A binder to this site on spectinomycin 9-adenylyltransferase from Bacillales has to meet several kinds of chemistry at once. The surface combines a stretch rich in acidic side chains with exposed aromatic rings and scattered lysines. Covering the rings is generally favorable, but covering a charge strips away its water, a cost that needs repaying by a well-placed partner.

The target sequence is: MNQQVILDNVTCLLKEELSDSVIGIYLHGSMAMGCYNPTQSDIDILVIIREKQPIDIYKKIARKLINIEDKMNLIKGFELSIVMEAFADKFIYPTPFEFHYSSFHKEKYRTDENYFCGGYEDPDLAAHFVITYNRGIVLFGEQIKDVIKPIDKRYYIESIKSDIEDALEGITDNPIYFVLNLSRVLLYLKESVISSKKEAGEWALNLVPTEYKGVIAKCLAKYNNEVEYLNLSKITLLNYATYMLKEIEEITIQE

The starting binder is a nanobody, numbered sequentially along its chain rather than by an antibody scheme: EVQLVESGGGLVQAGGSLRLSCAASGFSVRLNDVDWYRQAPGKQRVVVASIIRKGITIYSNSVKGRFTISRDNAKNTVYLQMNSLKPEDTAVYYCAAYYETDLEPAEFYWGQGTQVTVSS

At the outset, binder R30 and L31 in CDR1 meet target D166 in the acidic stretch. Binder D33, D35, I52, Y98 and F108 gather around target F104, while CDR3 also reaches target K76 and the segment around target N174. Each round mutates the baseline, meaning the best design so far. All the structures and outcomes described here are predictions from a model, and none has been checked by experiment.

Round 1 makes S28R in CDR1, where the serine has no lasting contact with the target. Predicted affinity increases greatly, and the mutation joins the baseline. The arginine forms a salt bridge with target D166 and lies against target E169 and G170, although binder Y99 and T101 let go of target D173. The likely explanation is that a long, positive side chain reaches an acidic surface that serine cannot.

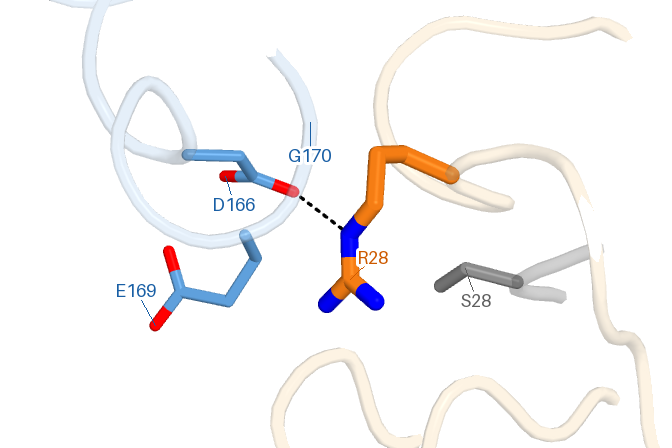
S28R beside target D166, E169 and G170, with the old side chain in gray, the new one in orange and target residues in blue. In every panel, a dashed line is a polar contact in that particular model; the text follows the consensus of the predictions, so the two can differ.

Round 2 tries R30Y/S50I. Binder R30 forms salt bridges with target E165 and D166 and hydrogen bonds with the side chain and backbone of target S162, while S50 in CDR2 rests against target F104. The modelled interface deteriorates severely, and both mutations are dropped. The binder can no longer be placed reliably, so there are no new contacts to read. Losing the arginine's charge is a plausible cause, but this pair alone cannot assign the blame.

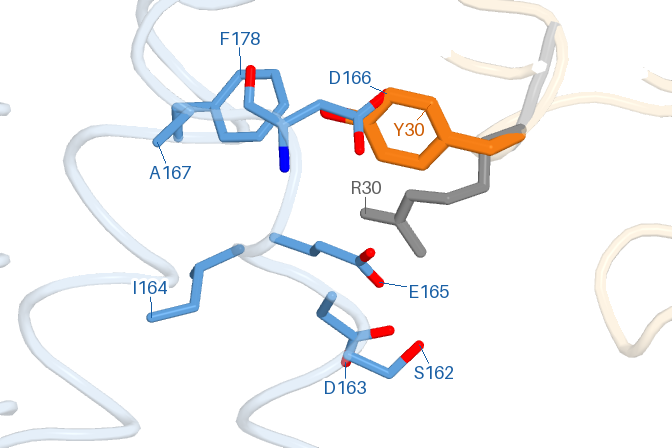
R30Y laid onto the earlier design's pose, with target S162 through A167 and F178.

Round 3 makes Y59Q in CDR2, replacing a tyrosine that only grazes target Y120. Predicted affinity is essentially unchanged, and the baseline keeps its tyrosine. Glutamine makes the same marginal contact, which suggests that the ring contributes little at this edge of the interface.

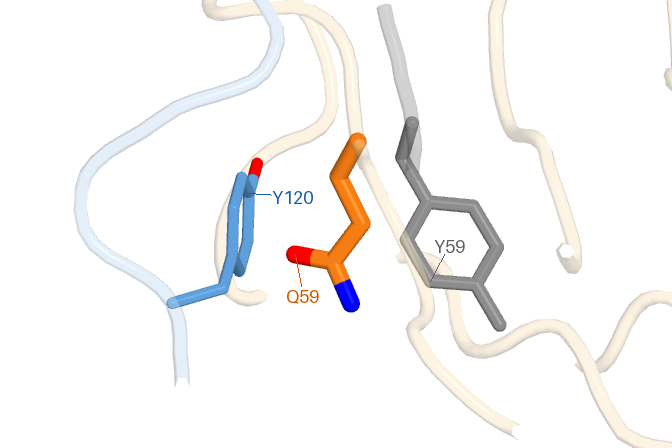
Y59Q beside target Y120.

Round 4 turns to D33T in CDR1, where the aspartate sits against target F104. Predicted affinity decreases sharply, so D33 stays. Threonine only brushes target F104 and K108. Binder S50 gains a hydrogen bond to target K108 but leaves F104, and binder R28 loses its salt bridge. The branched side chain may fit poorly beside the ring and shift the loop.

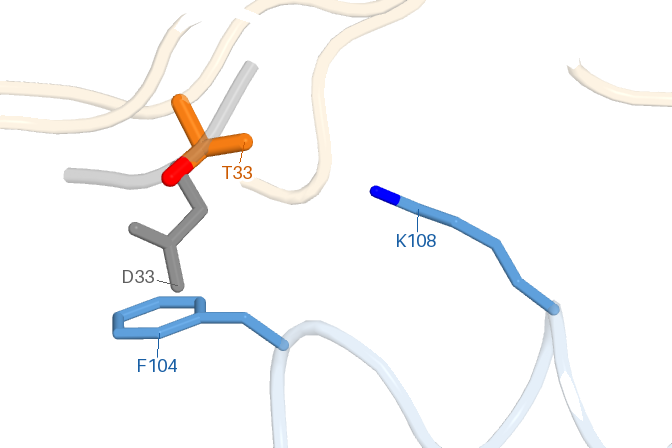
D33T with target F104 and K108.

Round 5 makes the same exchange nearby, D35T. This aspartate touches target F104 and forms a salt bridge with target K108. The modelled interface deteriorates badly, and the mutation is discarded. No dependable binding arrangement emerges. Threonine is neutral and has less reach, so the loss of the charge pair with the lysine is the probable cause.

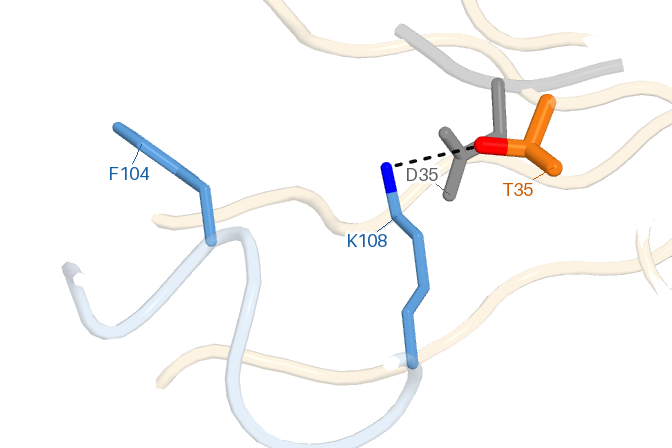
D35T with target F104 and K108.

Round 6 tests R30Y alone, replacing the arginine that engages target S162, E165 and D166. There is a large decrease in predicted affinity, and R30 is retained. Once more the binder has no reliable placement. This mutation is therefore enough to account for round 2, though the effect of S50I remains unknown. Tyrosine can donate a hydrogen bond, but it presumably cannot stand in for a positive group that serves two carboxylates and a serine together.

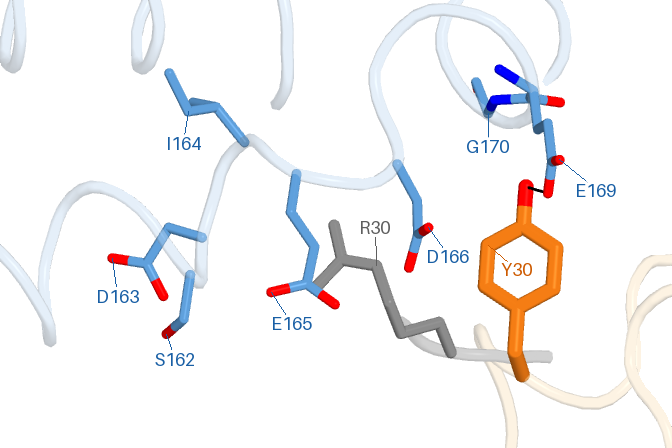
R30Y with target S162 through D166, E169 and G170.

Round 7 combines I52T/E107R. Binder I52 in CDR2 lies against target F104 and H105, whereas binder E107 in CDR3 has no persistent partner on the target. The modelled interface improves, and both mutations enter the baseline. T52 only skims the two rings, R107 still makes no stable contact, and binder I58 gains contact with target Y115. These contacts do not clearly explain the gain. A smaller residue may let CDR2 settle, or the charge reversal may suit an acidic target from a distance, but neither mutation is tested alone.

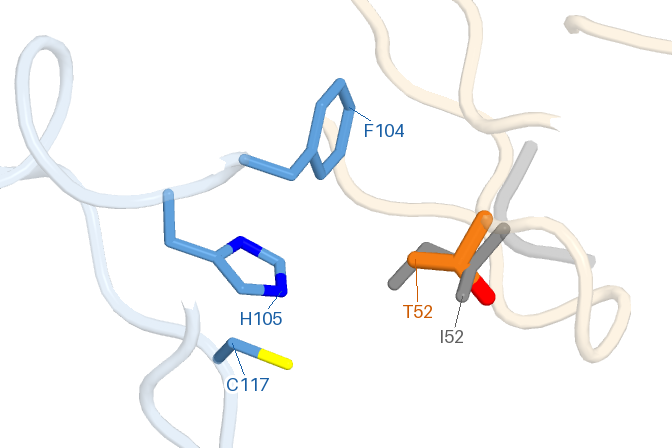
I52T with target F104, H105 and C117.

Round 8 introduces G26K in CDR1, at a glycine on the fringe of target D173. Predicted affinity decreases, and the glycine stays. The lysine remains just as peripheral, with no salt bridge, while binder Y99 loses its hydrogen bond to target N174. Simply placing a positive charge near an acid appears insufficient, and glycine's backbone freedom may matter to the loop.

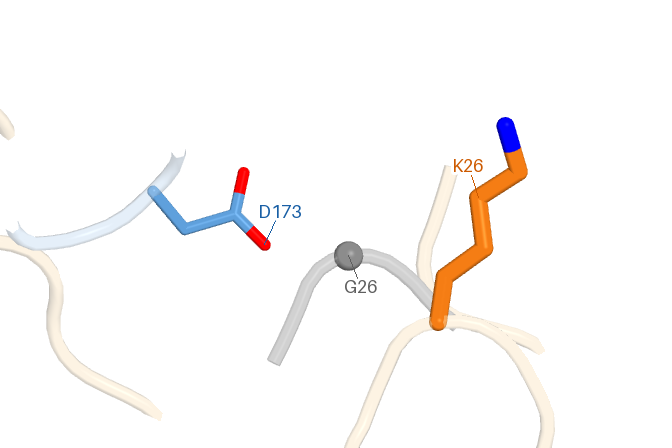
G26K near target D173.

Round 9 makes Y99R in CDR3, where the tyrosine lies against target N174 and hydrogen bonds to it. Predicted affinity holds about level, so the baseline is unaltered. The arginine forms a salt bridge with target D173, but binder R28 loses its own with target D166, and binder R30 loses its bond to the backbone of target S162. The gain and the losses seem to cancel.

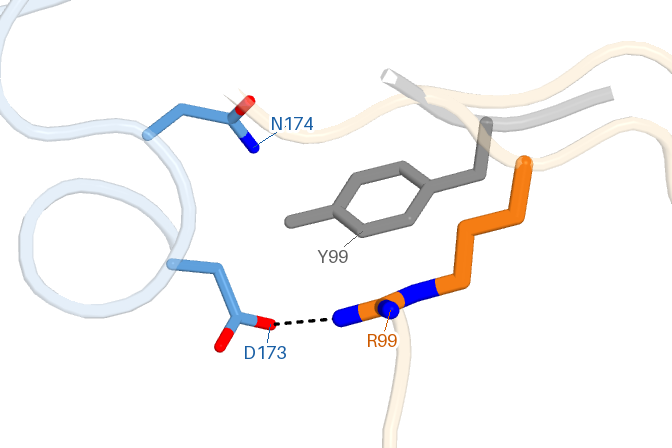
Y99R with target D173 and N174.

Round 10 pairs I58H/F108V. Binder I58 in CDR2 nestles among target Y115, C117 and Y120, and F108 in CDR3 leans on target F104. The modelled interface deteriorates markedly, and neither mutation is kept. The histidine touches target H105, C117 and Y120 and hydrogen bonds to Y120, but the valine has no regular contact with the target. Binder I56 also leaves target Y120, and binder Y98 loses its hydrogen bond to target S103. Reduced nonpolar contact probably outweighs the new bond, though either mutation could be responsible.

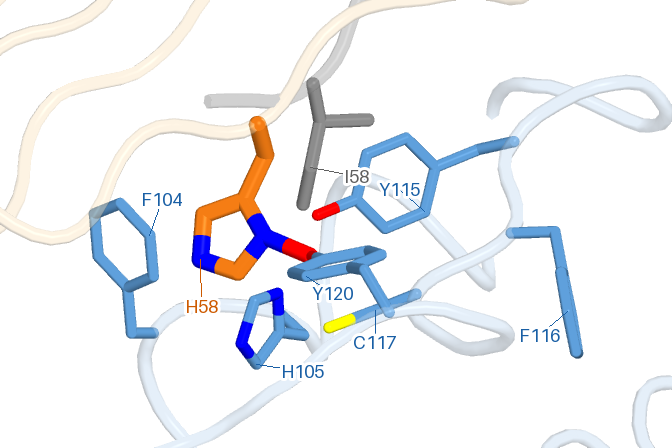
I58H among target F104, H105, Y115, F116, C117 and Y120.

Round 11 makes V34M in CDR1, at a valine with only a glancing contact to target F104. Predicted affinity increases, and M34 is carried forward. Methionine is no more engaged with the ring than valine is. Elsewhere, binder R28 picks up contact with target E169, and binder D35 sits less closely against target K108 while keeping the salt bridge. This position usually faces the nanobody core, so the benefit may come indirectly, through the way CDR1 is supported.

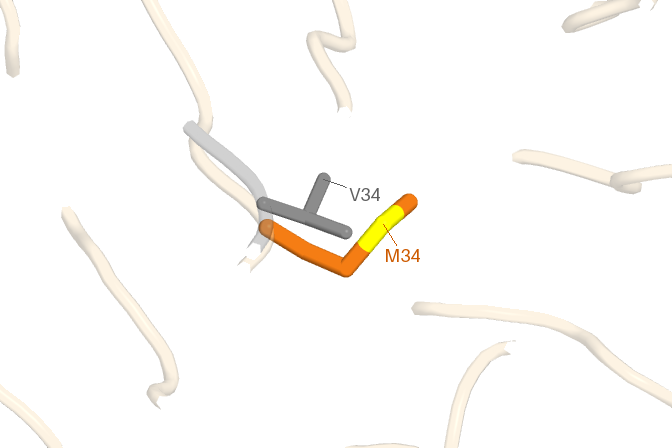
V34M, with no target residue close enough to be drawn.

Round 12 tries Y98I in CDR3. The tyrosine hydrogen bonds to target S103 and lies against both S103 and F104. Predicted affinity decreases steeply, and Y98 remains. Isoleucine preserves contact with target F104 but none with S103, and binder R28 and R30 lose polar contacts with target D166 and S162, respectively. Hydrophobic bulk alone seems unable to replace a ring that holds a hydroxyl out to its partner.

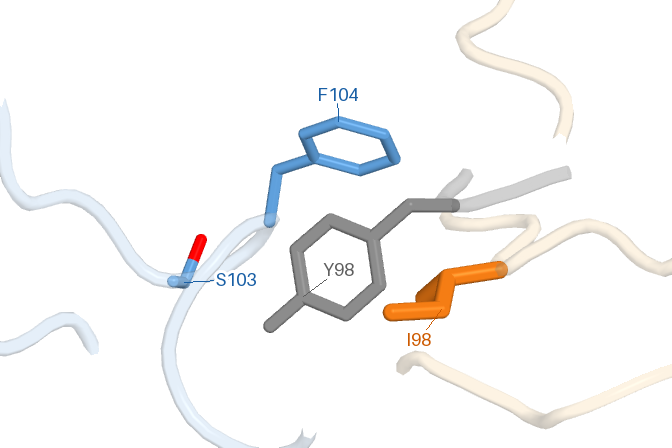
Y98I with target S103 and F104.

Round 13 alters CDR3 with E100N/F108W. Binder E100 forms a salt bridge with target K76 and a backbone hydrogen bond to target N174, while binder F108 contacts target F104. The modelled interface deteriorates greatly, and the pair is set aside. Asparagine hardly reaches either of the glutamate's partners. Tryptophan still meets target F104, but binder Y98 loses its hydrogen bond and binder P105 leaves target I75. The missing charge pair and the larger ring could both contribute.

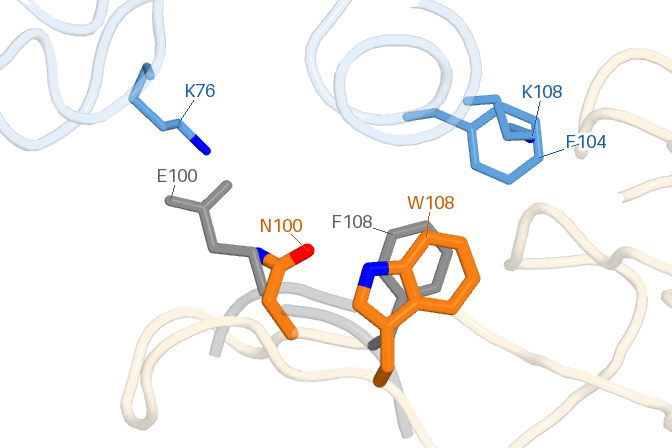
E100N/F108W with target K76, F104 and K108.

Round 14 isolates F108W, changing only the phenylalanine that rests on target F104. Predicted affinity decreases, though less than with the pair, and F108 is kept. Tryptophan maintains the ring contact, yet binder Y98 again loses its bond to target S103, and binder L31 parts from target F178. The larger ring probably displaces its neighbors. The comparison also suggests that E100N adds a cost of its own in round 13.

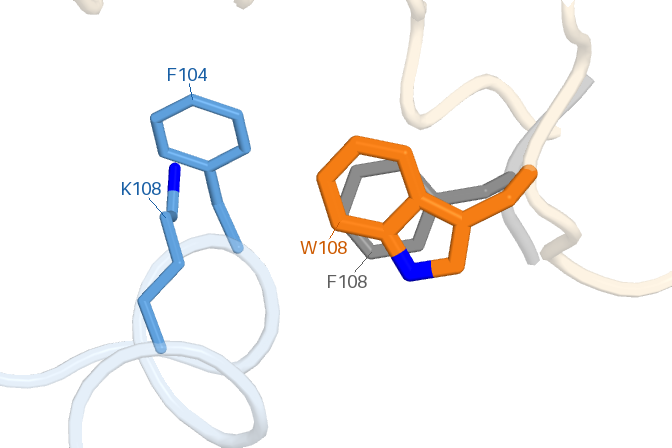
F108W with target F104 and K108.

Round 15 applies R53F/Y98Q. In the baseline, R53 in CDR2 lightly brushes target Y177, while binder Y98 engages target S103 and F104. The modelled interface deteriorates substantially, and both mutations are rejected. F53 finds no consistent partner, and Q98 scarcely meets target S103 and no longer covers F104. Together with round 12, this fits a need for both the ring and the hydroxyl of tyrosine, although R53F may share the blame.

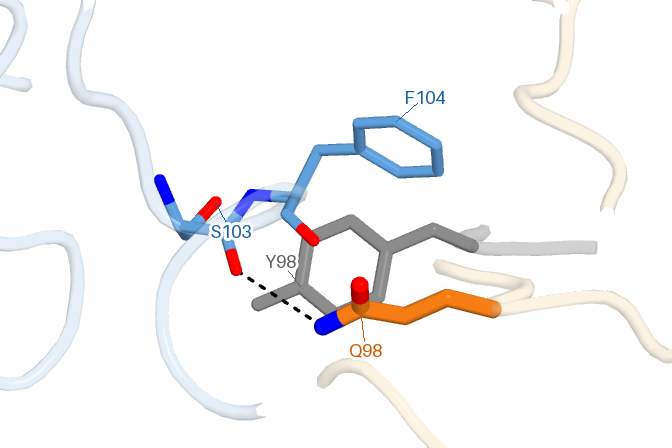
Y98Q with target S103 and F104.

The best design overall is the baseline from round 11, carrying S28R/V34M/I52T/E107R. Its predicted affinity is far higher than that of the starting nanobody, and its interface is modelled with confidence.

Its sequence is: EVQLVESGGGLVQAGGSLRLSCAASGFRVRLNDMDWYRQAPGKQRVVVASITRKGITIYSNSVKGRFTISRDNAKNTVYLQMNSLKPEDTAVYYCAAYYETDLEPARFYWGQGTQVTVSS

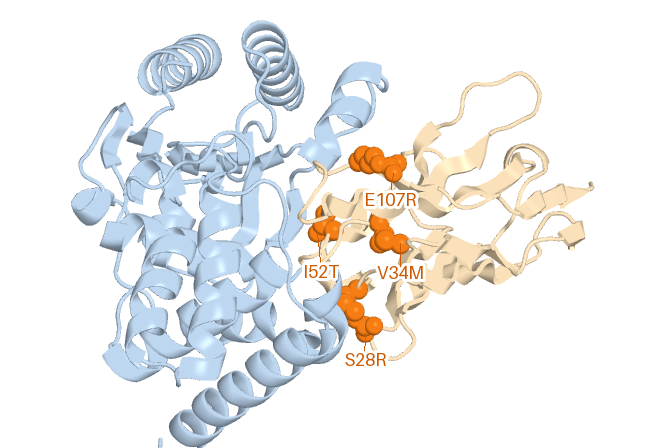
The whole final complex, with the target in pale blue, the binder in pale orange and side chains that differ from the start as orange spheres.

The predictions favor a binder that meets the acidic stretch with arginines at positions 28 and 30, which between them reach target S162, E165, D166 and E169. They favor acids opposite the lysines, with binder D35 facing target K108 and, on less direct evidence, binder E100 facing target K76. Around target F104 they prefer aspartate at binder position 33, tyrosine at 98 and phenylalanine at 108, while binder I56 and I58 cover the patch around target Y120. Methionine at 34 and the I52T/E107R pair help with little direct contact, and binder positions 59 and 99 tolerate the replacements tried.

The predictions argue against removing a charge that has a partner at binder position 30, 35 or 100, replacing the binder's rings beside target F104, or putting lysine in place of binder G26. They also caution against judging a mutation by its own new bond, since the same change can loosen contacts across the rest of the site.